The binder, an antibody Fv, covered a largely helical surface on a flavin reductase from Micromonosporaceae, where aromatic and small hydrophobic side chains lay beside a charged edge. All structures and outcomes described here were computed predictions, and none was tested by experiment.

The target sequence, possibly a single domain of the protein, was: MTTHAPVLPVWRCGGCDAPWPCRTRQRELRAEFDEAPTCLALYMGAQLVRASEDLTSVPAGVLHQRFLGWLR

The starting design was: VH: QVQLVQSGAEVKKPGSSVKVSCKASGYTSKHYIDSWVRQAPGQGLEYLGIIFAYKDVTNYNEKFKGRVTITADKSTSTAYMELSSLRSEDTAVYYCARDDFSDSSDLGGLKVWGQGTMVTVSS VL: DVVMTQSPLSLPVTLGQPASISCRSSQSIDDSNLINGLYWFQQRPGQSPRRLIYEISNRDSGVPDRFSGSGSGTDFTLKISRVEAEDVGVYYCMQQYGLHLTFGQGTKLEIK

Backbone model:
């Protein structure tokens, strides 16, 4: 299994079962967006919004840190 | 400078669909977002939806969810907006806008706009 | 859902006088790690909208320095220090949160 896509609606990595985005996915995304870090931030912000609709019991600050906190 | 050129005006009957295209020319970034906004005659601006073309991620205004579909053809730098089940109140100018993240003034926020496409829905 | 409320909706102004347009968001605009911004657009009669201000207070290239944006939290303002005839049109604020966009109702600026 080489695909690190999220399993919805639980938002765990389908490849390694870590919370998405897993470390592998973070590395893949940084490489894909290396010339456009602001674009990566917008993409992750879009994912955060979608995740907040599924993970309604998780505090907003925790989700924010999980989806955006690893960005440089 | 990126220029956005939209397809020509359309006249449609109620119940039909319309598909408007928006083609970018000139400088283009690898990563970009295309947005769609409409304006009924004498009215304000109304967001329809947005697509992150490279990841095929979309977001739609809830008012239009189920009737609007936004797609992109990355190879031609063209976005499409299709609105189905047309009603007379869908008569409006439809605009596309692009953000390509090319500098600090382009972090989103509808930096570049197309010329608009008039869609008239009448019996 | 975010609601953006502009006031006034109609703004007659004497040439050379200042103008001020208010925009209020139903949700606080937080600029830490969130993808969140507030923008101002001008639409002259018969034209496509043109972005004037990005991220609260930054003027786009080619926008005259008589335009300024300010604000924080839920309250934002666009000011024109000296209105000129070419400023006639409708002004919109907009909030962006990720890929979700919300416009205010617009403020029609006219020369009285």
């Amino acid at each position: 299994m080489t695909t690190h896509a999220p399993v919805l609606p639980v938002w765990r990595c389908g490849g390694c079962d870590a919370p998405w985005p897993c470390r592998t996915r973070q590395r893949e995304l940084r490489a894909e967006f290396d010339e456009a870090p602001t674009c990566l931030a917008l993409y992750m912000g879009a994912q955060l919004v979608r995740a907040s609709e599924d993970l309604t019991s998780v505090p907003a600050g925790v989700l924010h840190q999980r989806f955006l906190g690893w960005l440089r | 400078q990126v220029q956005l050129v939209q397809s020509g005006a359309e006249v449609k009957k109620p119940g039909s669909s319309v598909k408007v295209s928006c083609k970018a020319s000139g400088y283009t970034s690898k990563h970009y977002i295309d947005s769609w906004v409409r304006q009924a005659p004498g009215q304000g601006l109304e967001y329809l939806g947005i697509i992150f073309a490279y990841k095929d991620v979309t977001n739609y205004n809830e008012k239009f969810k189920g009737r609007v579909t936004i797609t992109a053809d990355k190879s031609t730098s063209t976005a499409y907006m299709e609105l189905s089940s047309l009603r007379s109140e869908d008569t409006a100018v439809y605009y596309c806008a692009r953000d390509d993240f090319s500098d600090s003034s382009d972090l989103g926020g509808l930096k570049v706009w197309g010329q608009g496409t008039m869609v008239t829905v009448s019996s | 859902d975010v609601v953006m409320t502009q006031s006034p909706l109609s703004l007659p102004v004497t040439l050379g006088q200042p103008a001020s347009i208010s925009c209020r968001s139903s949700q606080s605009i937080d600029d830490s790690n969130l993808i969140n911004g507030l923008y101002w657009f001008q639409q002259r009669p018969g034209q496509s909208p043109r972005r004037l201000i990005y991220e609260i207070s930054n003027r786009d290239s080619g926008v005259p320095d008589r335009f300024s944006g300010s604000g924080s939290g839920t309250d934002f303002t666009l000011k024109i220090s000296r209105v000129e005839a070419e400023d006639v049109g409708v002004y919109y604020c907009m909030q962006q949160y990720g890929l979700h966009l919300t416009f205010g109702q617009g403020t029609k600026l006219e020369i009285k």

Residues were numbered sequentially along each chain, and binder residues are marked heavy or light. At the outset, heavy H31 and K55 met the target around E32 and F33, while heavy F52 and V57 rested on target Y43. Heavy F101 and L107 lay around target T38, and light I35 and L99 covered target A41, L42 and A46. Each step mutated the parent sequence, meaning the best design up to that point.

## Step 1: heavy I33V and F52R

Heavy I33V in CDR-H1, combined with heavy F52R in CDR-H2, came out behind in the prediction. The isoleucine had only grazed target L42, whereas the phenylalanine had lain against target C39 and Y43. The variant could not be placed reliably. A charge on this hydrophobic patch was a plausible cause, although the mutations were not separated.

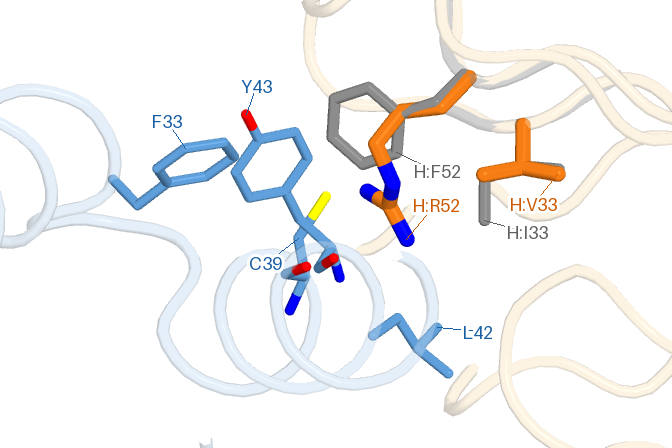
Heavy F52R and I33V overlaid on the earlier pose near target F33, C39, L42 and Y43, with old side chains gray, new ones orange and target residues blue. These views use one predicted model apiece and draw its polar contacts as dashes; only those that persist from model to model count as bonds in the text.

## Step 2: heavy K55A

The CDR-H2 mutation heavy K55A fell behind the parent sequence. Despite the like charge of target R25 nearby, the lysine had formed a salt bridge with target E32 and leaned on F33 and Y43. No dependable pose emerged with alanine, which suggested that the charge, the long side chain or both mattered.

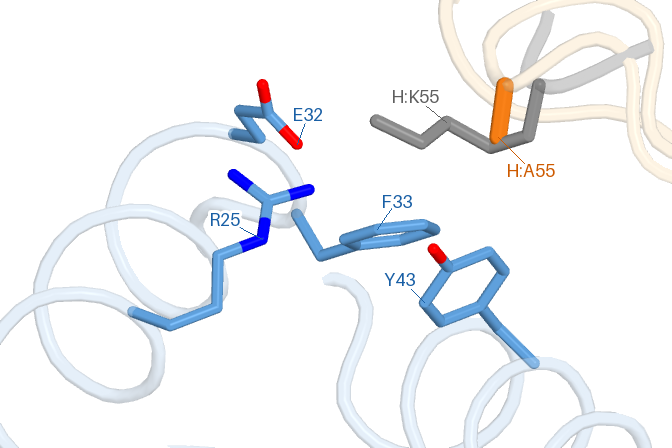
Heavy K55A beside target R25, E32, F33 and Y43.

## Step 3: light I35L and Y97H

With light I35L in CDR-L1 and light Y97H in CDR-L3, the prediction came out about level, and the parent sequence was retained. Leucine touched target T38 and L42 where isoleucine had touched A41 and L42, apparently an even hydrophobic exchange. Neither residue at light 97 made a consistent contact.

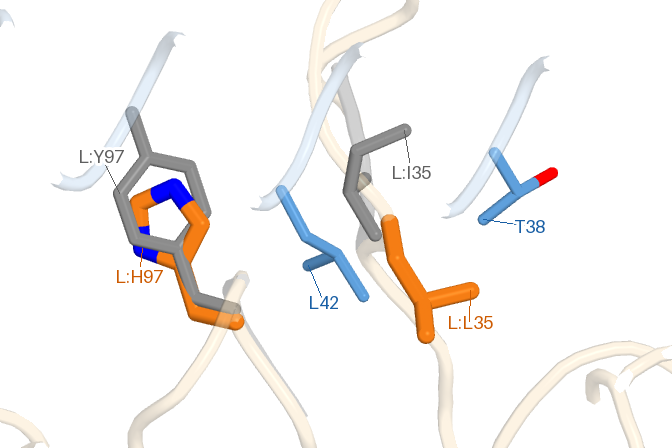
Light I35L and Y97H near target T38 and L42, with the old binder overlaid on the new pose.

## Step 4: heavy H31Q and F101L

Pairing heavy H31Q in CDR-H1 with heavy F101L in CDR-H3 put the design far behind. The histidine had hydrogen-bonded to the backbone of target E32 and rested on F33 and A36, while the phenylalanine had covered target T38, C39 and L42. The variant's placement was uncertain, perhaps because one or both flat rings were needed to seat it.

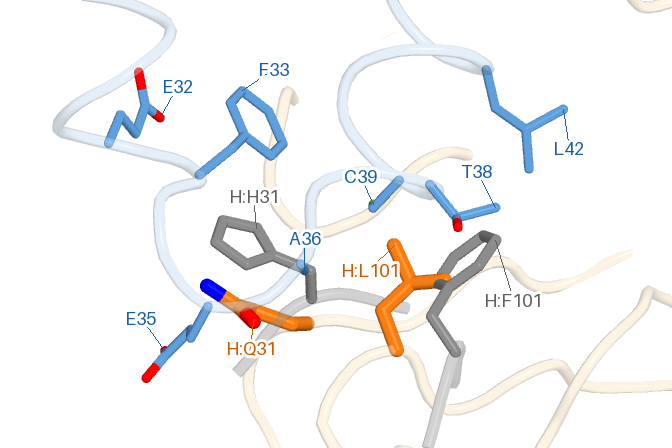
Heavy H31Q and F101L overlaid on the earlier pose near target E32, F33, A36, T38, C39 and L42.

## Step 5: heavy H31F and D106K

Heavy H31F, together with heavy D106K in CDR-H3, came out ahead, and both were carried forward. Phenylalanine gave up the hydrogen bond to target E32 but kept F33 and A36 and reached C39, a largely nonpolar patch suited to its ring. Heavy K106 hydrogen-bonded through its backbone to target T38, where aspartate had made no stable contact, and heavy Y54 settled against target F33. Neither mutation could be credited alone.

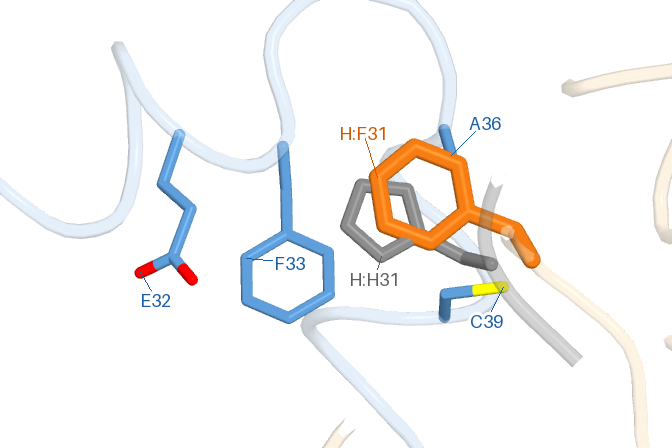
Heavy H31F among target E32, F33, A36 and C39.

## Step 6: heavy K55A

Applied to the new parent sequence, heavy K55A came out behind in the prediction. Alanine still touched target Y43 but lost the salt bridge to E32 and the contact with F33. The same result in two backgrounds implied that the lysine's interactions outweighed any repulsion from target R25.

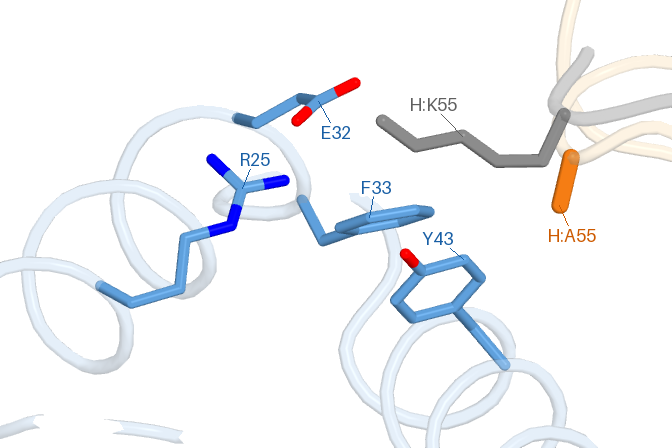
Heavy K55A with target R25, E32, F33 and Y43 around it.

## Step 7: heavy F31S and T58E

The variant carrying heavy F31S and, in CDR-H2, heavy T58E finished far behind. Heavy F31 had covered target F33, A36 and C39, and the backbone of heavy T58 had hydrogen-bonded to target R50. No trustworthy complex was obtained. Serine was probably too small and polar for the patch, though the added glutamate may have contributed.

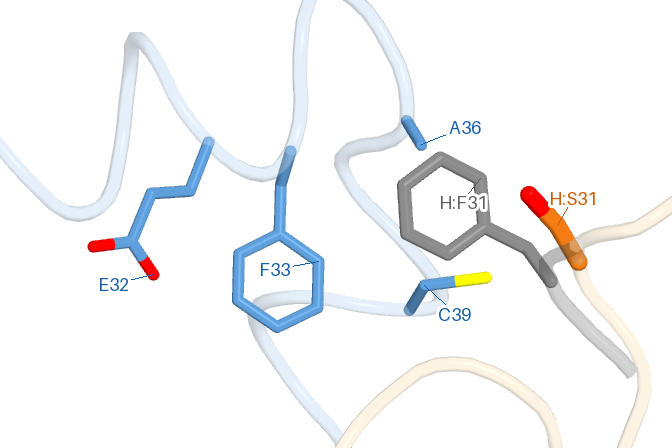
Heavy F31S facing target E32, F33, A36 and C39.

## Step 8: heavy Y54I and S104Y

The prediction placed heavy Y54I in CDR-H2, with heavy S104Y in CDR-H3, behind the parent sequence. Heavy Y54 had hydrogen-bonded to target E32 and lain against E32 and F33, but isoleucine, shorter and without a hydroxyl, held no lasting contact. Heavy 104 engaged the target in neither form, making the lost tyrosine the likelier cause.

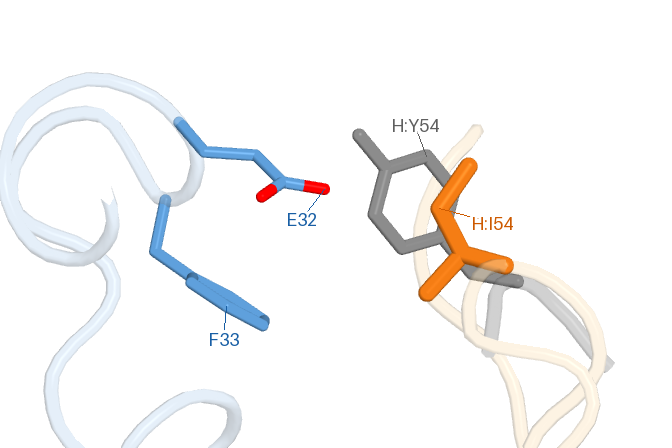
Heavy Y54I next to target E32 and F33.

## Step 9: heavy F31I and S104N

Heavy F31I and heavy S104N together came out far behind. The ring that had met target F33, A36 and C39 was gone, and the binder could not be positioned with confidence. Since heavy S104 had made no regular contact, the result hinted that a branched hydrophobic side chain could not replace the flat ring.

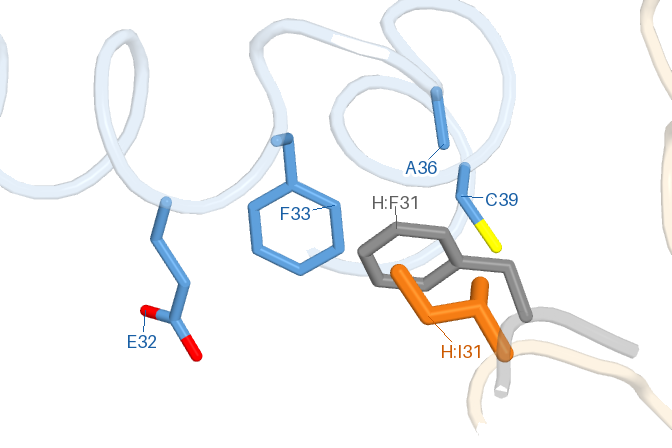
Heavy F31I near target E32, F33, A36 and C39.

## Step 10: heavy L107S and light G37L

Combining heavy L107S in CDR-H3 with light G37L in CDR-L1 moved the design ahead, and both entered the parent sequence. Heavy L107 had pressed on target T38 and L42, whereas serine only brushed T38. The new light leucine just reached target L42, which glycine had not engaged. These faint contacts did not explain the gain.

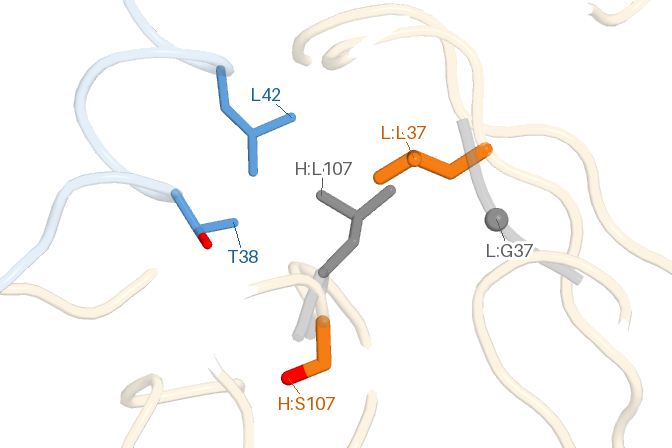
Heavy L107S and light G37L beside target T38 and L42.

## Step 11: heavy I33M

On its own, heavy I33M came out ahead in the prediction and was kept. Isoleucine had by now rested against target L42, while methionine only skimmed C39 and L42, and light I35 gained a contact with target L42. The flexible, unbranched side chain may have let neighbouring residues fit more closely.

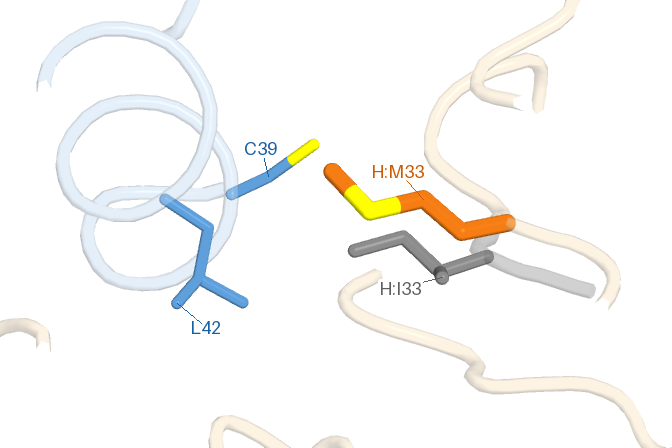
Heavy I33M alongside target C39 and L42.

## Step 12: heavy Y54N and light L99V

Heavy Y54N, with light L99V in CDR-L3, left the design far behind. Asparagine lost the tyrosine's hydrogen bond and packing with target E32, while valine preserved the contact with target A46. Light L34 also parted from target L71 and light Q96 from target L42, and a new salt bridge between heavy K65 and target E53 evidently did not compensate. The result fitted a role for heavy Y54 without isolating it.

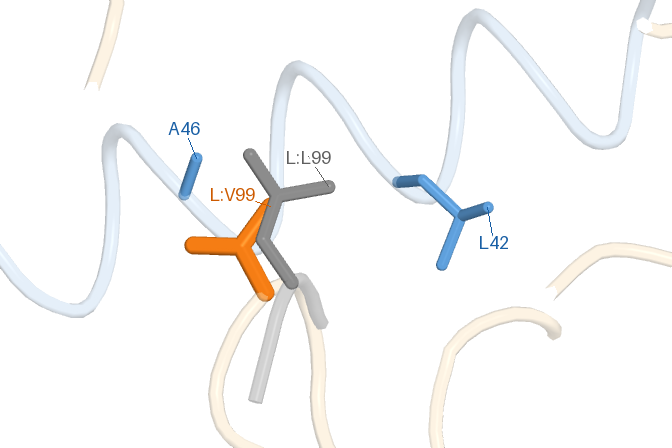
Light L99V near target L42 and A46.

## Step 13: heavy F31W and F101V

With heavy F31W and heavy F101V, the design trailed the parent sequence. Tryptophan retained target F33, A36 and C39 and added packing and a hydrogen bond with E35. Valine kept target C39 and L42 but lost T38, and light Q96 left target L42. Shrinking heavy 101 may have cost more than tryptophan offered, though the larger ring could itself have been unfavourable.

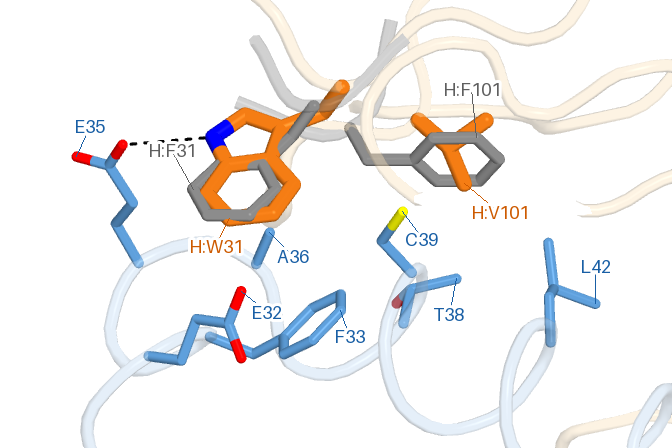
Heavy F31W and F101V with target F33, E35, A36, T38, C39 and L42.

## Step 14: light G98V

The single CDR-L3 mutation light G98V came out far behind. Glycine had lightly touched target L42, whereas valine grazed L48 and V49 in a shifted pose. Heavy F52 exchanged target F33 for L42 and heavy Y54 gained target F33, while light L34 lost target L71 and light I35 lost target A41. The loop probably depended on glycine's small size or backbone freedom.

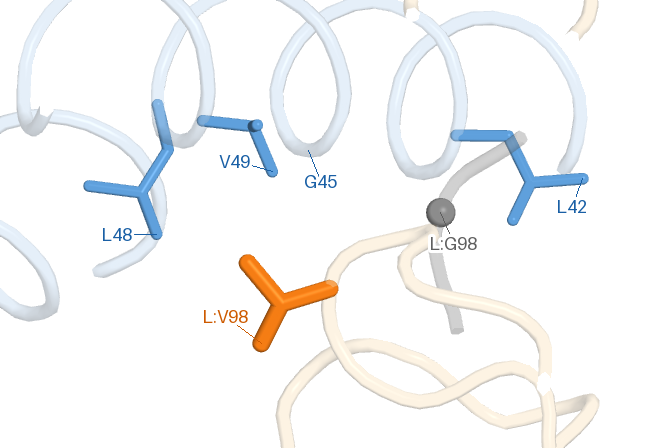
Light G98V among target L42, G45, L48 and V49.

## Step 15: light I35D and L99Y

Light I35D and light L99Y jointly fell behind in the prediction. Isoleucine had nestled among target A41, L42, G45 and L68, but aspartate made only glancing contact with H64 and L68. Tyrosine kept target A46 and added L42, so a carboxylate at a nonpolar site seemed the more likely liability.

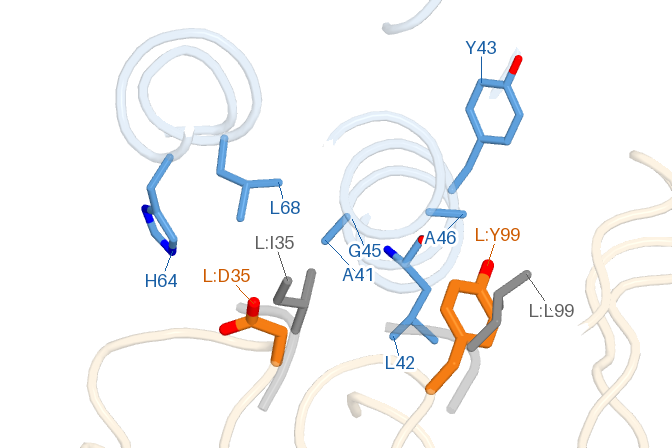
Light I35D and L99Y with target A41, L42, G45, A46, H64 and L68.

## Step 16: heavy F101S

Heavy F101S alone came out far behind the parent sequence. Serine maintained none of the ring's contacts with target T38, C39 and L42, and heavy F52 also lost target C39. The phenylalanine thus appeared both to cover this hydrophobic surface and to support the packing beside it.

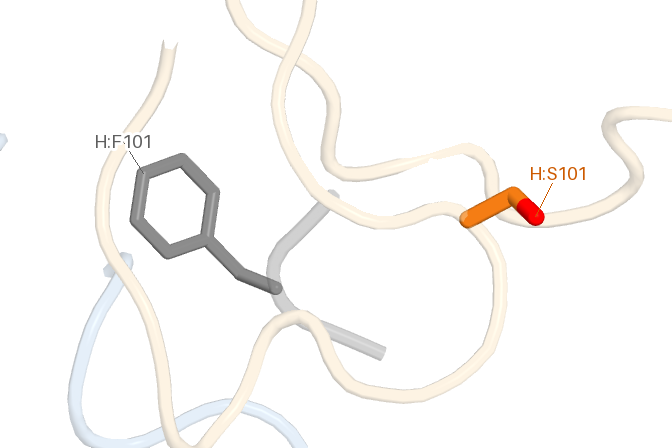
Heavy F101S, with the old binder overlaid on the new pose and no target residue near enough to draw.

## The resulting design and the preferences of the target

The best design arose in step 11 and came out far ahead of the start, with a confidently predicted interface. It carried heavy H31F, I33M, D106K and L107S, along with light G37L.

Its sequence was: VH: QVQLVQSGAEVKKPGSSVKVSCKASGYTSKFYMDSWVRQAPGQGLEYLGIIFAYKDVTNYNEKFKGRVTITADKSTSTAYMELSSLRSEDTAVYYCARDDFSDSSKSGGLKVWGQGTMVTVSS VL: DVVMTQSPLSLPVTLGQPASISCRSSQSIDDSNLINLLYWFQQRPGQSPRRLIYEISNRDSGVPDRFSGSGSGTDFTLKISRVEAEDVGVYYCMQQYGLHLTFGQGTKLEIK

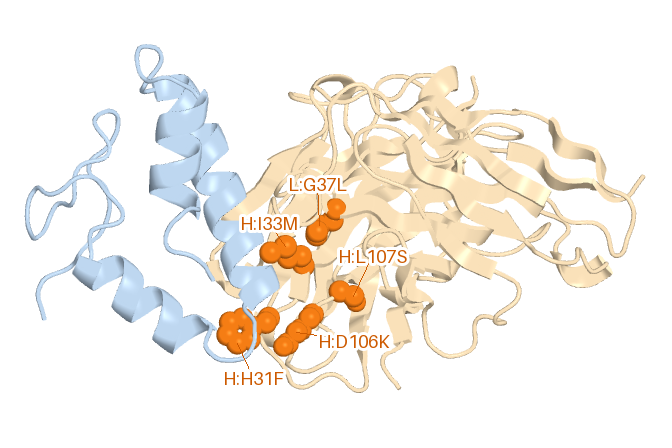
The whole final complex, with the target pale blue, the binder pale orange and side chains that differ from the start as orange spheres.

The predictions favoured aromatic cover of the target surface around F33, C39, L42 and Y43, supplied by phenylalanines at heavy 31, 52 and 101. Only heavy 101 was tested alone among these. At the charged edge, they favoured lysine at heavy 55 for the salt bridge to target E32 and, less certainly, tyrosine at heavy 54 for a hydrogen bond to the same residue. Flexible methionine was preferred to isoleucine at heavy 33.

On the light chain, the modelled interface suited isoleucine or leucine at 35, glycine at 98 and a hydrophobic residue such as leucine at 99, against target A46. Heavy K106, heavy S107 and light L37 were supported only as members of pairs. The predictions argued against small or aliphatic replacements for the central rings, charges at heavy 52 or light 35, removal of the partners of target E32, and added bulk at light 98.